# Mutations in a nanobody designed against a Vibrio AraC-type protein

The target was an AraC-type DNA-binding domain-containing protein from *Vibrio*, possibly a single domain of it. The site was mostly helical and mixed aromatic, aliphatic and charged side chains, with loops at its margins.

Target sequence: MEMNTPEAQQWKERIDSILNDAISSGEKIHMPWLVEQLAYPNRKKLERDFRRYLDTTYCEYLNKMRLHIASRMLCHENVSVKAVALSSGYQNPATFCNAFKRVFGTGPSQYRTEMIEHFHQYGCPYANGICKKKLN

Starting nanobody (116 residues): EVQLVESGGGLVQAGGSLGLSCSASGLTFYLYFFGWYRQAPGKQREFVARITPTGRTEYADTVKGRFTISRDNAKNTVYLQMNSLKPEDTAVYYCSSDEFYPDEYWGQGTLVTVSS

Co-folded model of the target and the binder:
């Protein structure tokens, strides 16, 4: 396992940058595409490096990253949970909600509510985010 | 500039307790996930605990029931309360923000030694 070497950190930053850009732009992300983006010799090498550098699978990592980005979208924009799920690459809002709850401990709607309460208490960090709207 | 600074490490007897703190500056604290990781000499860094912006927590199986992560958004500080310490808990403990570049930041670490 090489998770905390400079090489591993640089590898992680490259993965994160590529995936974040792709998710944000609505790219269809799948293993053959990622193999090509990274100029990897094959899928097996890439899967081994996810375990070697990050101690996880490609699928688990991508899912966590999609949910992380979704959690920020819930705070930045006044969009429905369904719209956030679709923007995060989920075809089924129910699947998104279950995955979100598994990672965050609460559903997307409750998380949004909790974050709005945080913004009321600590200040709103976003110019066009949901916290600019008054809450009744 | 973002800075994460751990404190509270030291030498403690097995079965004892120790509280760690992580002071964060240069970021909008209440937006971030925070976590604790640890690295024993000659071993890989491993996950210990994580806390969401709204206070929900996750723990490694090896520390469940013994360790508690918490946060104080008013003080920009994350805590790790470690109880029932074992020699196997000896490590350098690192505070981190989020899990994904470019929002991922790390502290320098604080050494915890648990003697038998």
């Amino acid at each position: 396992m090489e998770m905390n070497t400079p090489e591993a950190q640089q590898w992680k930053e490259r993965i994160d940058s590529i995936l974040n850009d792709a998710i944000s732009s609505g790219e269809k992300i799948h293993m053959p595409w990622l193999v090509e983006q990274l100029a990897y010799p094959n899928r097996k090498k890439l899967e081994r490096d996810f375990r070697r550098y990050l101690d996880t699978t490609y699928c688990e990592y991508l899912n966590k990253m999609r949910l992380h980005i979704a959690s920020r979208m819930l705070c930045h924009e006044n969009v429905s949970v369904k719209a956030v799920a679709l923007s995060s690459g989920y075809q089924n809002p129910a699947t998104f909600c279950n995955a979100f709850k598994r990672v965050f401990g609460t559903g997307p709607s409750q998380y949004r509510t909790e974050m709005i309460e945080h913004f009321h208490q600590y200040g709103c960090p976003y110019a066009n985010g949901i916290c600019k709207k008054k809450l009744n | 500039e973002v800075q994460l600074v751990e404190s509270g490490g030291g030498l403690v007897q097995a079965g004892g307790s120790l509280g760690l703190s992580c002071s964060a500056s240069g970021l909008t604290f209440y937006l971030y996930f925070f976590g604790w990781y640890r690295q024993a000499p000659g071993k890989q860094r491993e996950f210990v605990a994580r806390i969401t912006p709204t206070g929900r927590t996750e723990y490694a199986d090896t520390v469940k029931g013994r360790f508690t992560i918490s946060r104080d958004n008013a003080k920009n500080t994350v805590y790790l309360q470690m109880n029932s310490l074992k020699p196997e808990d000896t490590a350098v403990y690192y505070c981190s923000s989020d899990e994904f570049y470019p929002d991922e930041y790390w502290g320098q670490g604080t050494l915890v030694t648990v003697s038998s």

Residues are numbered sequentially along each chain, not by an antibody scheme. All structures and binding effects described here were computed, and none was measured experimentally. Each design was built on and compared with the current lead, initially the starting nanobody.

## R50G/D98N/F100D

Binder Arg50 (CDR2) lay near the like-charged target Lys64. In CDR3, Asp98 touched target His68 and paired with Arg72, while Phe100 packed against target Asp16, Tyr61, Lys64, Met65 and His68. The design ranked far worse. It had no reliable pose, and the loss could not be assigned to any one mutation.

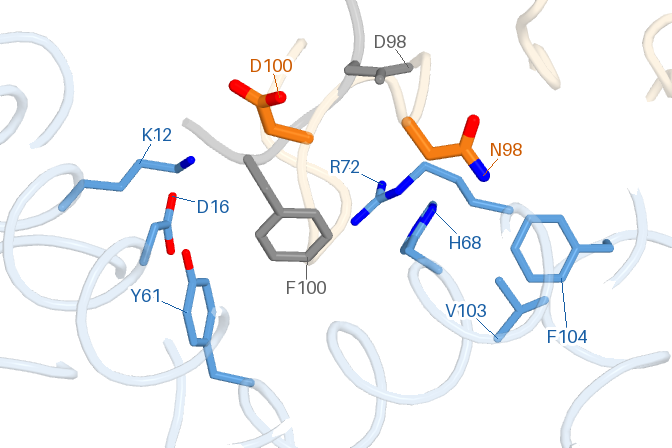
F100D and D98N near target Tyr61, His68 and Arg72, with old side chains gray, new ones orange and target residues blue. In every panel, a dashed line is a polar contact in that particular model; some don't hold up in repeat predictions, and the text doesn't count them.

## Y30R

Binder Tyr30 (CDR1) rested on target Phe119, Tyr122 and Pro125 and hydrogen-bonded to the Gly123 backbone. Arginine brought a large predicted loss. No dependable pose emerged, plausibly because a flexible, charged chain suits this ring-rich patch poorly.

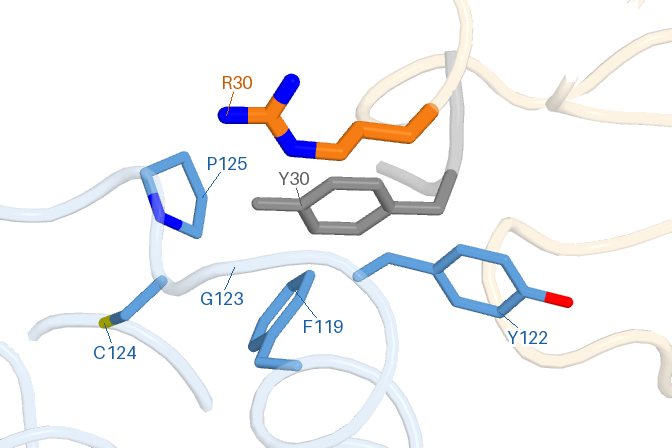
Y30R beside target Phe119, Tyr122 and Pro125.

## F33Y

Binder Phe33 (CDR1) packed against target Phe104. Adding a hydroxyl was expected to hurt. Tyr33 kept the packing and hydrogen-bonded to the Phe104 backbone, but the pose shifted, breaking the links from binder Thr54 to target Glu114 and binder Asp98 to target Arg72. These losses may have outweighed the new bonds.

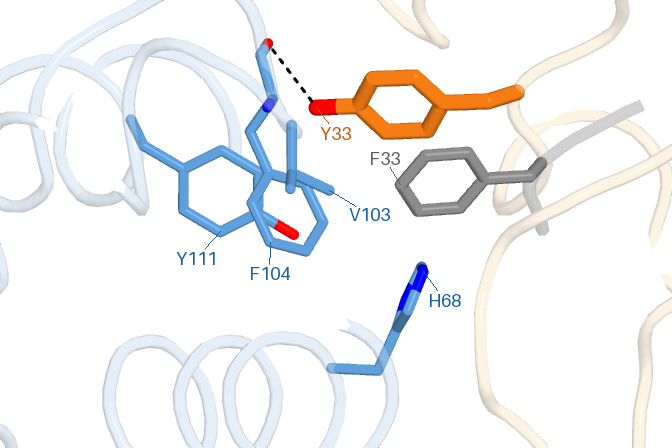
F33Y beside target Val103 and Phe104.

## R50G

Here binder Arg50, near target Lys64, was changed alone. The mutation was predicted to diminish binding sharply, and the complex could not be placed reliably. Removing a possible charge repulsion should have been favorable, so the contacts did not explain this. Glycine may have destabilized the strand supporting CDR2.

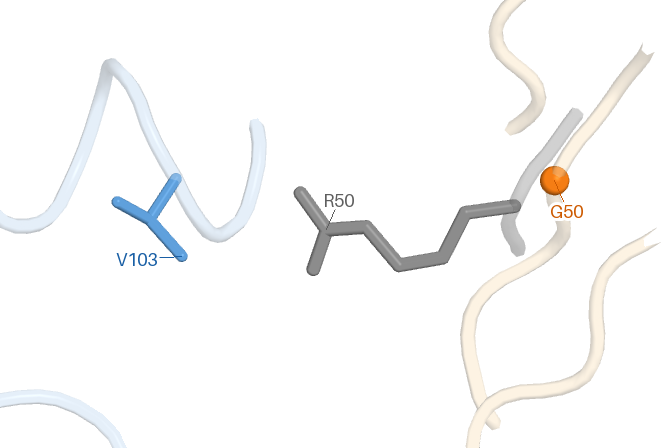
R50G with target Val103.

## D103L

Binder Asp103 (CDR3) formed a salt bridge with target Arg72. With leucine, the design ranked worse. Leu103 packed against Arg72, probably a poor substitute for charge pairing, and contacts elsewhere were lost, including binder Tyr30 on target Pro125.

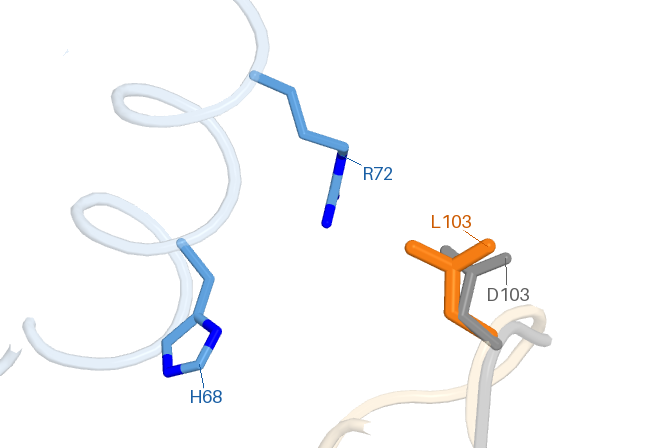
D103L near target His68 and Arg72.

## T54R

Binder Thr54 (CDR2) nestled against target Tyr111, Glu114 and Met115, hydrogen-bonding to Glu114. Arginine was expected to hurt badly and gave no credible pose. Although it might have paired with Glu114, it was probably too long for this partly hydrophobic recess.

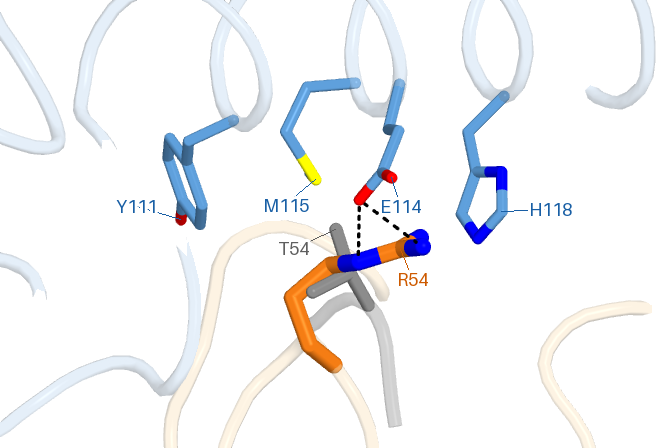
T54R among target Tyr111, Glu114 and Met115.

## T54K/D98E/F100W

These mutations lengthened three binder side chains: Thr54 by target Glu114, Asp98 by target Arg72, and Phe100 on the target patch around Tyr61. The result was a large predicted loss, without a trustworthy pose. Lysine may have shared arginine's difficulty at position 54, but its effect was not isolated.

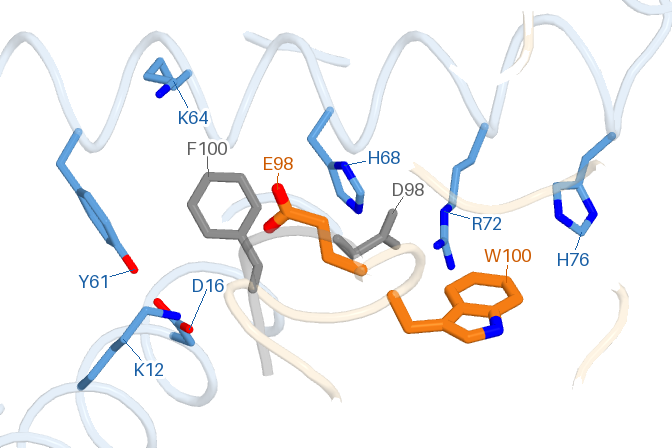
F100W and D98E laid onto the earlier design's pose, near target Tyr61, His68 and Arg72.

## E99R

Binder Glu99 (CDR3) formed a salt bridge with target Lys64 and a backbone hydrogen bond to target Lys12. The charge reversal ranked better and became the current lead.

Arg99 only grazed target His68, Arg72, Pro125 and Tyr126, but the pose shifted. Binder Phe100 moved to target Arg72, and binder Pro102 occupied its former patch. The gain probably reflected this rearrangement more than any contact made by the arginine.

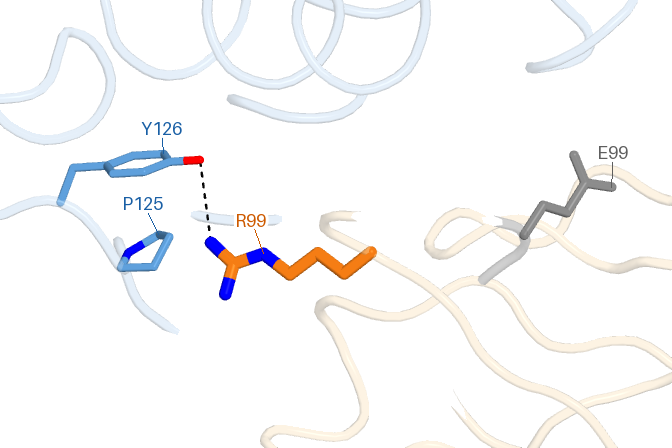
E99R near target Pro125 and Tyr126, with the old binder laid onto the new pose.

## R50G/P53V/T54G

In the current lead's CDR2, Arg50 brushed target Val103, Pro53 packed on target Met115, and Thr54 met target Glu114 and His118. Replacing all three was predicted to diminish binding greatly, and no pose was well supported. The loop may have become too flexible, although R50G alone had already caused a large predicted loss.

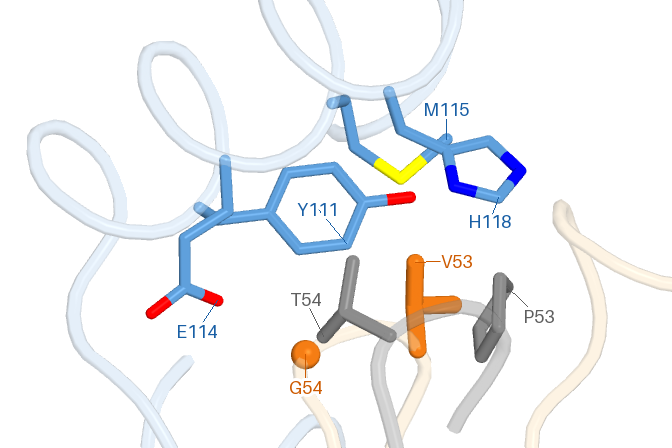
T54G and P53V near target Tyr111, Glu114, Met115 and His118.

## P102L

Binder Pro102 (CDR3) packed against target Tyr61, Lys64, Met65 and His68, with a backbone hydrogen bond to target Lys12. Leucine ranked far worse, leaving the binding mode uncertain. In this arrangement of CDR3, the compact, rigid proline apparently provided a fit that leucine could not.

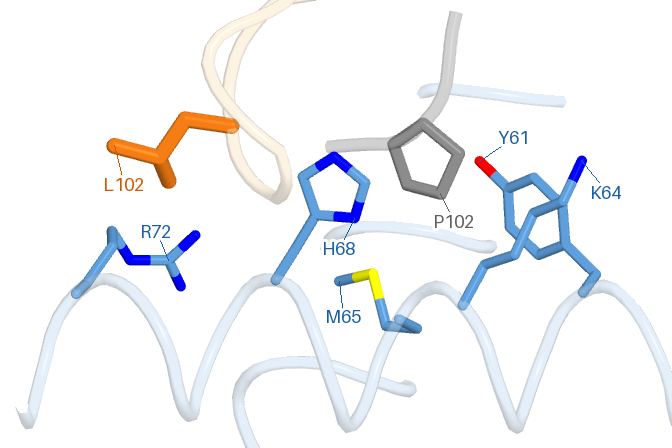
P102L laid onto the earlier design's pose, by target Tyr61, Lys64, Met65 and His68.

## Y30D

Binder Tyr30 now packed on target His118, Tyr122 and Gly123, with hydrogen bonds to His118 and Gly123. A large predicted loss followed, with no settled pose. Aspartate likely lacked both the ring's surface and its reach to the target backbone.

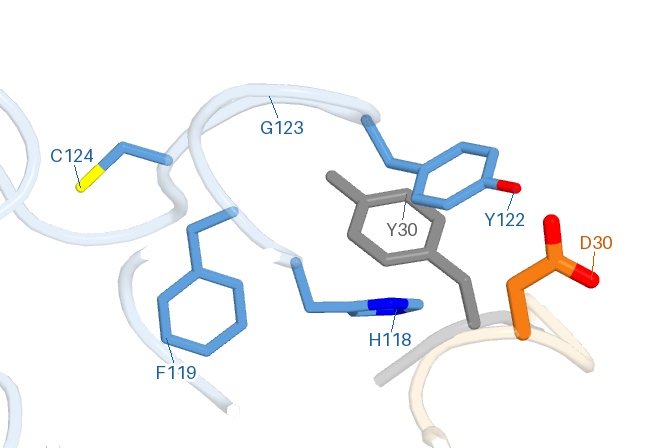
Y30D near target His118, Tyr122 and Gly123.

## T54V/G55S/F100L

Binder Thr54 lay against target Glu114 and His118, Gly55 had no consistent contact, and Phe100 packed and made a backbone hydrogen bond at target Arg72. Together, the mutations were predicted to boost binding, and this design, retaining E99R, became the current lead.

The pose shifted again. Val54 packed on target Tyr111, Glu114 and Met115, Leu100 settled among target Lys64, Leu67, His68, Val103 and Phe104, and Ser55 still lacked a steady partner. Binder Thr52 also gained a hydrogen bond to the target Phe104 backbone. Better hydrophobic packing was a plausible cause, though no mutation could be credited individually.

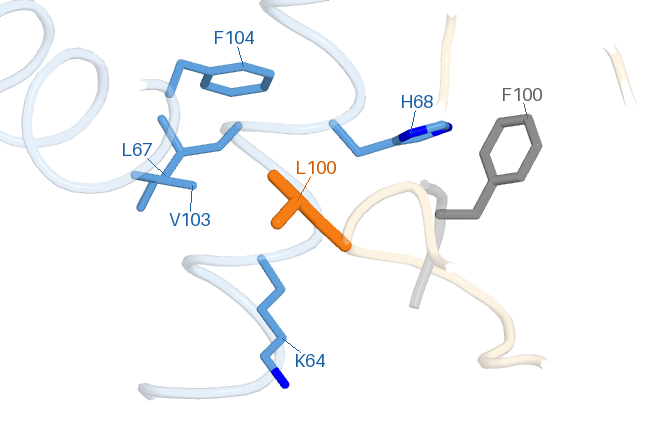
F100L among target Leu67, His68, Val103 and Phe104, with the old binder laid onto the new pose.

## Y30V

Binder Tyr30 covered target Met115, His118, Phe119, Tyr122 and Pro125 and still bonded to the Gly123 backbone. Valine was expected to hurt severely and yielded no convincing pose. Hydrophobicity alone appeared insufficient without tyrosine's broad ring and hydroxyl.

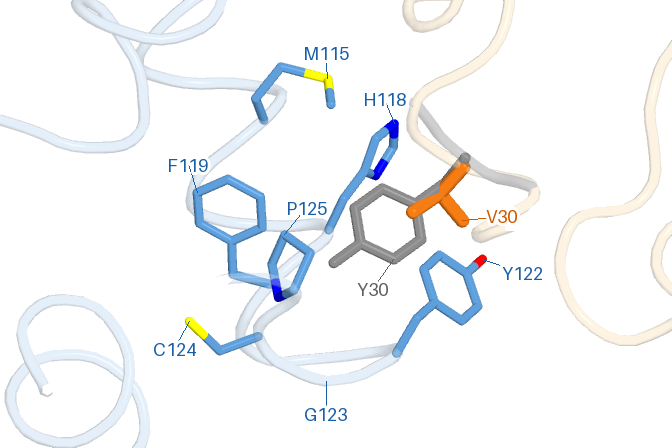
Y30V laid onto the earlier design's pose, near target Phe119, Tyr122 and Pro125.

## P102L

In the current lead, binder Pro102 made only a glancing contact with target Lys12. On this background leucine produced a predicted gain and was carried forward.

Leu102 packed on target His68, while binder Tyr101 gained packing on target Lys64 and a backbone hydrogen bond to target Lys12. The same mutation had ranked far worse when proline filled the Tyr61 patch. With proline out of that patch, replacing it probably cost little and added useful contact.

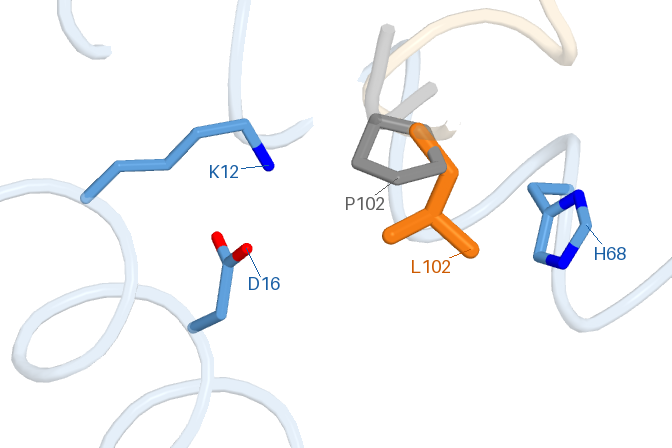
P102L with target Lys12, Asp16 and His68.

## T52S

Binder Thr52 (CDR2) packed on target Phe104 and hydrogen-bonded to its backbone. Removing its methyl group ranked far worse. Ser52 kept both interactions, but binder Val54 lost target Met115, and binder Arg56 lost target Thr106 and its salt bridge to Glu114. Threonine's branching may have held CDR2 in position for its neighbors.

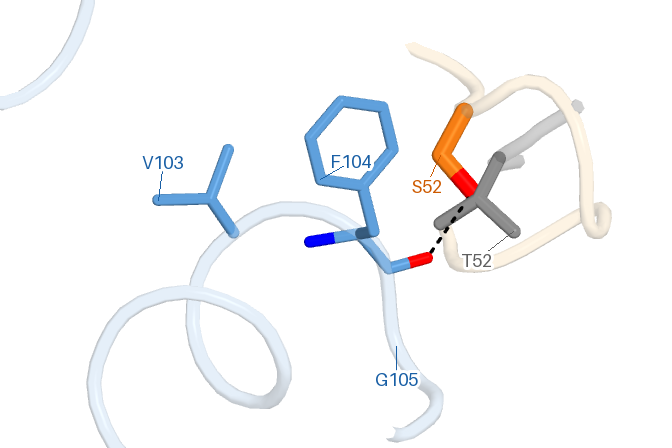
T52S beside target Val103, Phe104 and Gly105.

## Y30R

Binder Tyr30 again lay on target Phe119, Tyr122 and Pro125, bonded to the Gly123 backbone. Arginine was predicted to diminish binding substantially. The nanobody adopted a different pose, with Arg30 paired to target Glu114. That salt bridge apparently could not compensate for losing the aromatic anchor.

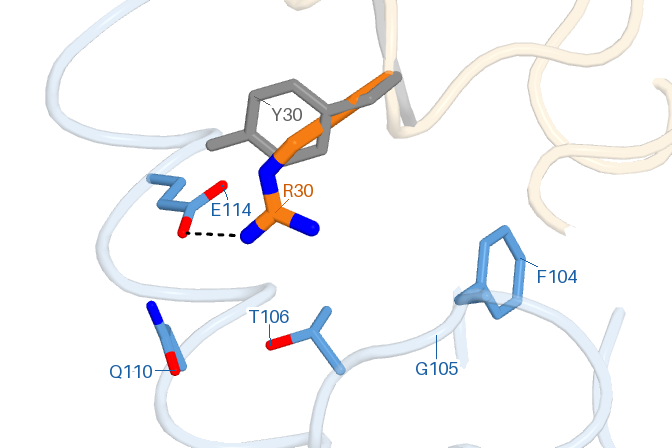
Y30R near target Glu114, with the old binder laid onto the new pose.

## The final design and the target's preferences

The best design carried T54V/G55S/E99R/F100L/P102L. It ranked far better than the starting nanobody, and its interface was predicted with confidence.

Final sequence: EVQLVESGGGLVQAGGSLGLSCSASGLTFYLYFFGWYRQAPGKQREFVARITPVSRTEYADTVKGRFTISRDNAKNTVYLQMNSLKPEDTAVYYCSSDRLYLDEYWGQGTLVTVSS

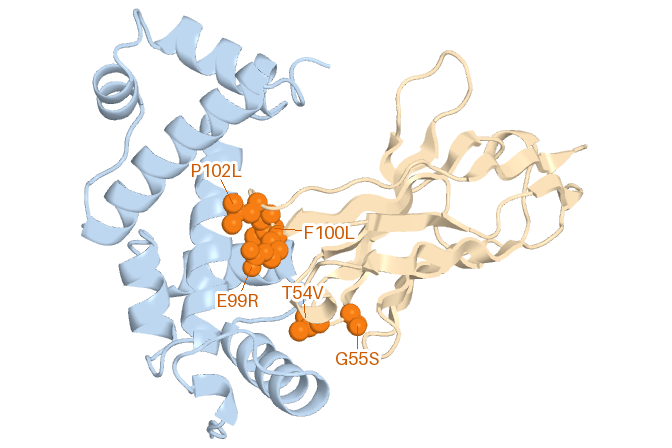
The final complex, with the target pale blue, the binder pale orange and side chains that differ from the start as orange spheres.

In CDR1, the predictions favored tyrosine at binder position 30, lying on target Phe119, Tyr122 and Pro125 and bonding to the Gly123 backbone. Arginine, aspartate and valine all ranked far worse there. Against target Phe104, binder position 33 did better as phenylalanine than as tyrosine.

In CDR2, they favored threonine over serine at 52 and a compact, branched side chain at 54, facing target Tyr111 and Met115. Binder Arg56 supplied the salt bridge to target Glu114. Long cationic residues at 54 and glycine at 50 appeared only in designs with large predicted losses.

In CDR3, the favored arrangement placed Leu100 against target Leu67, Val103 and Phe104, Tyr101 on the target's Tyr61 and Met65 patch, and Arg99 and Leu102 against target His68. Aspartate ranked better than leucine at binder position 103 in the starting design. Overall, the predictions favored close-fitting hydrophobic and aromatic side chains supported by backbone hydrogen bonds. They argued against replacing Pro102 while it filled a target patch, and against trading an aromatic anchor for a salt bridge.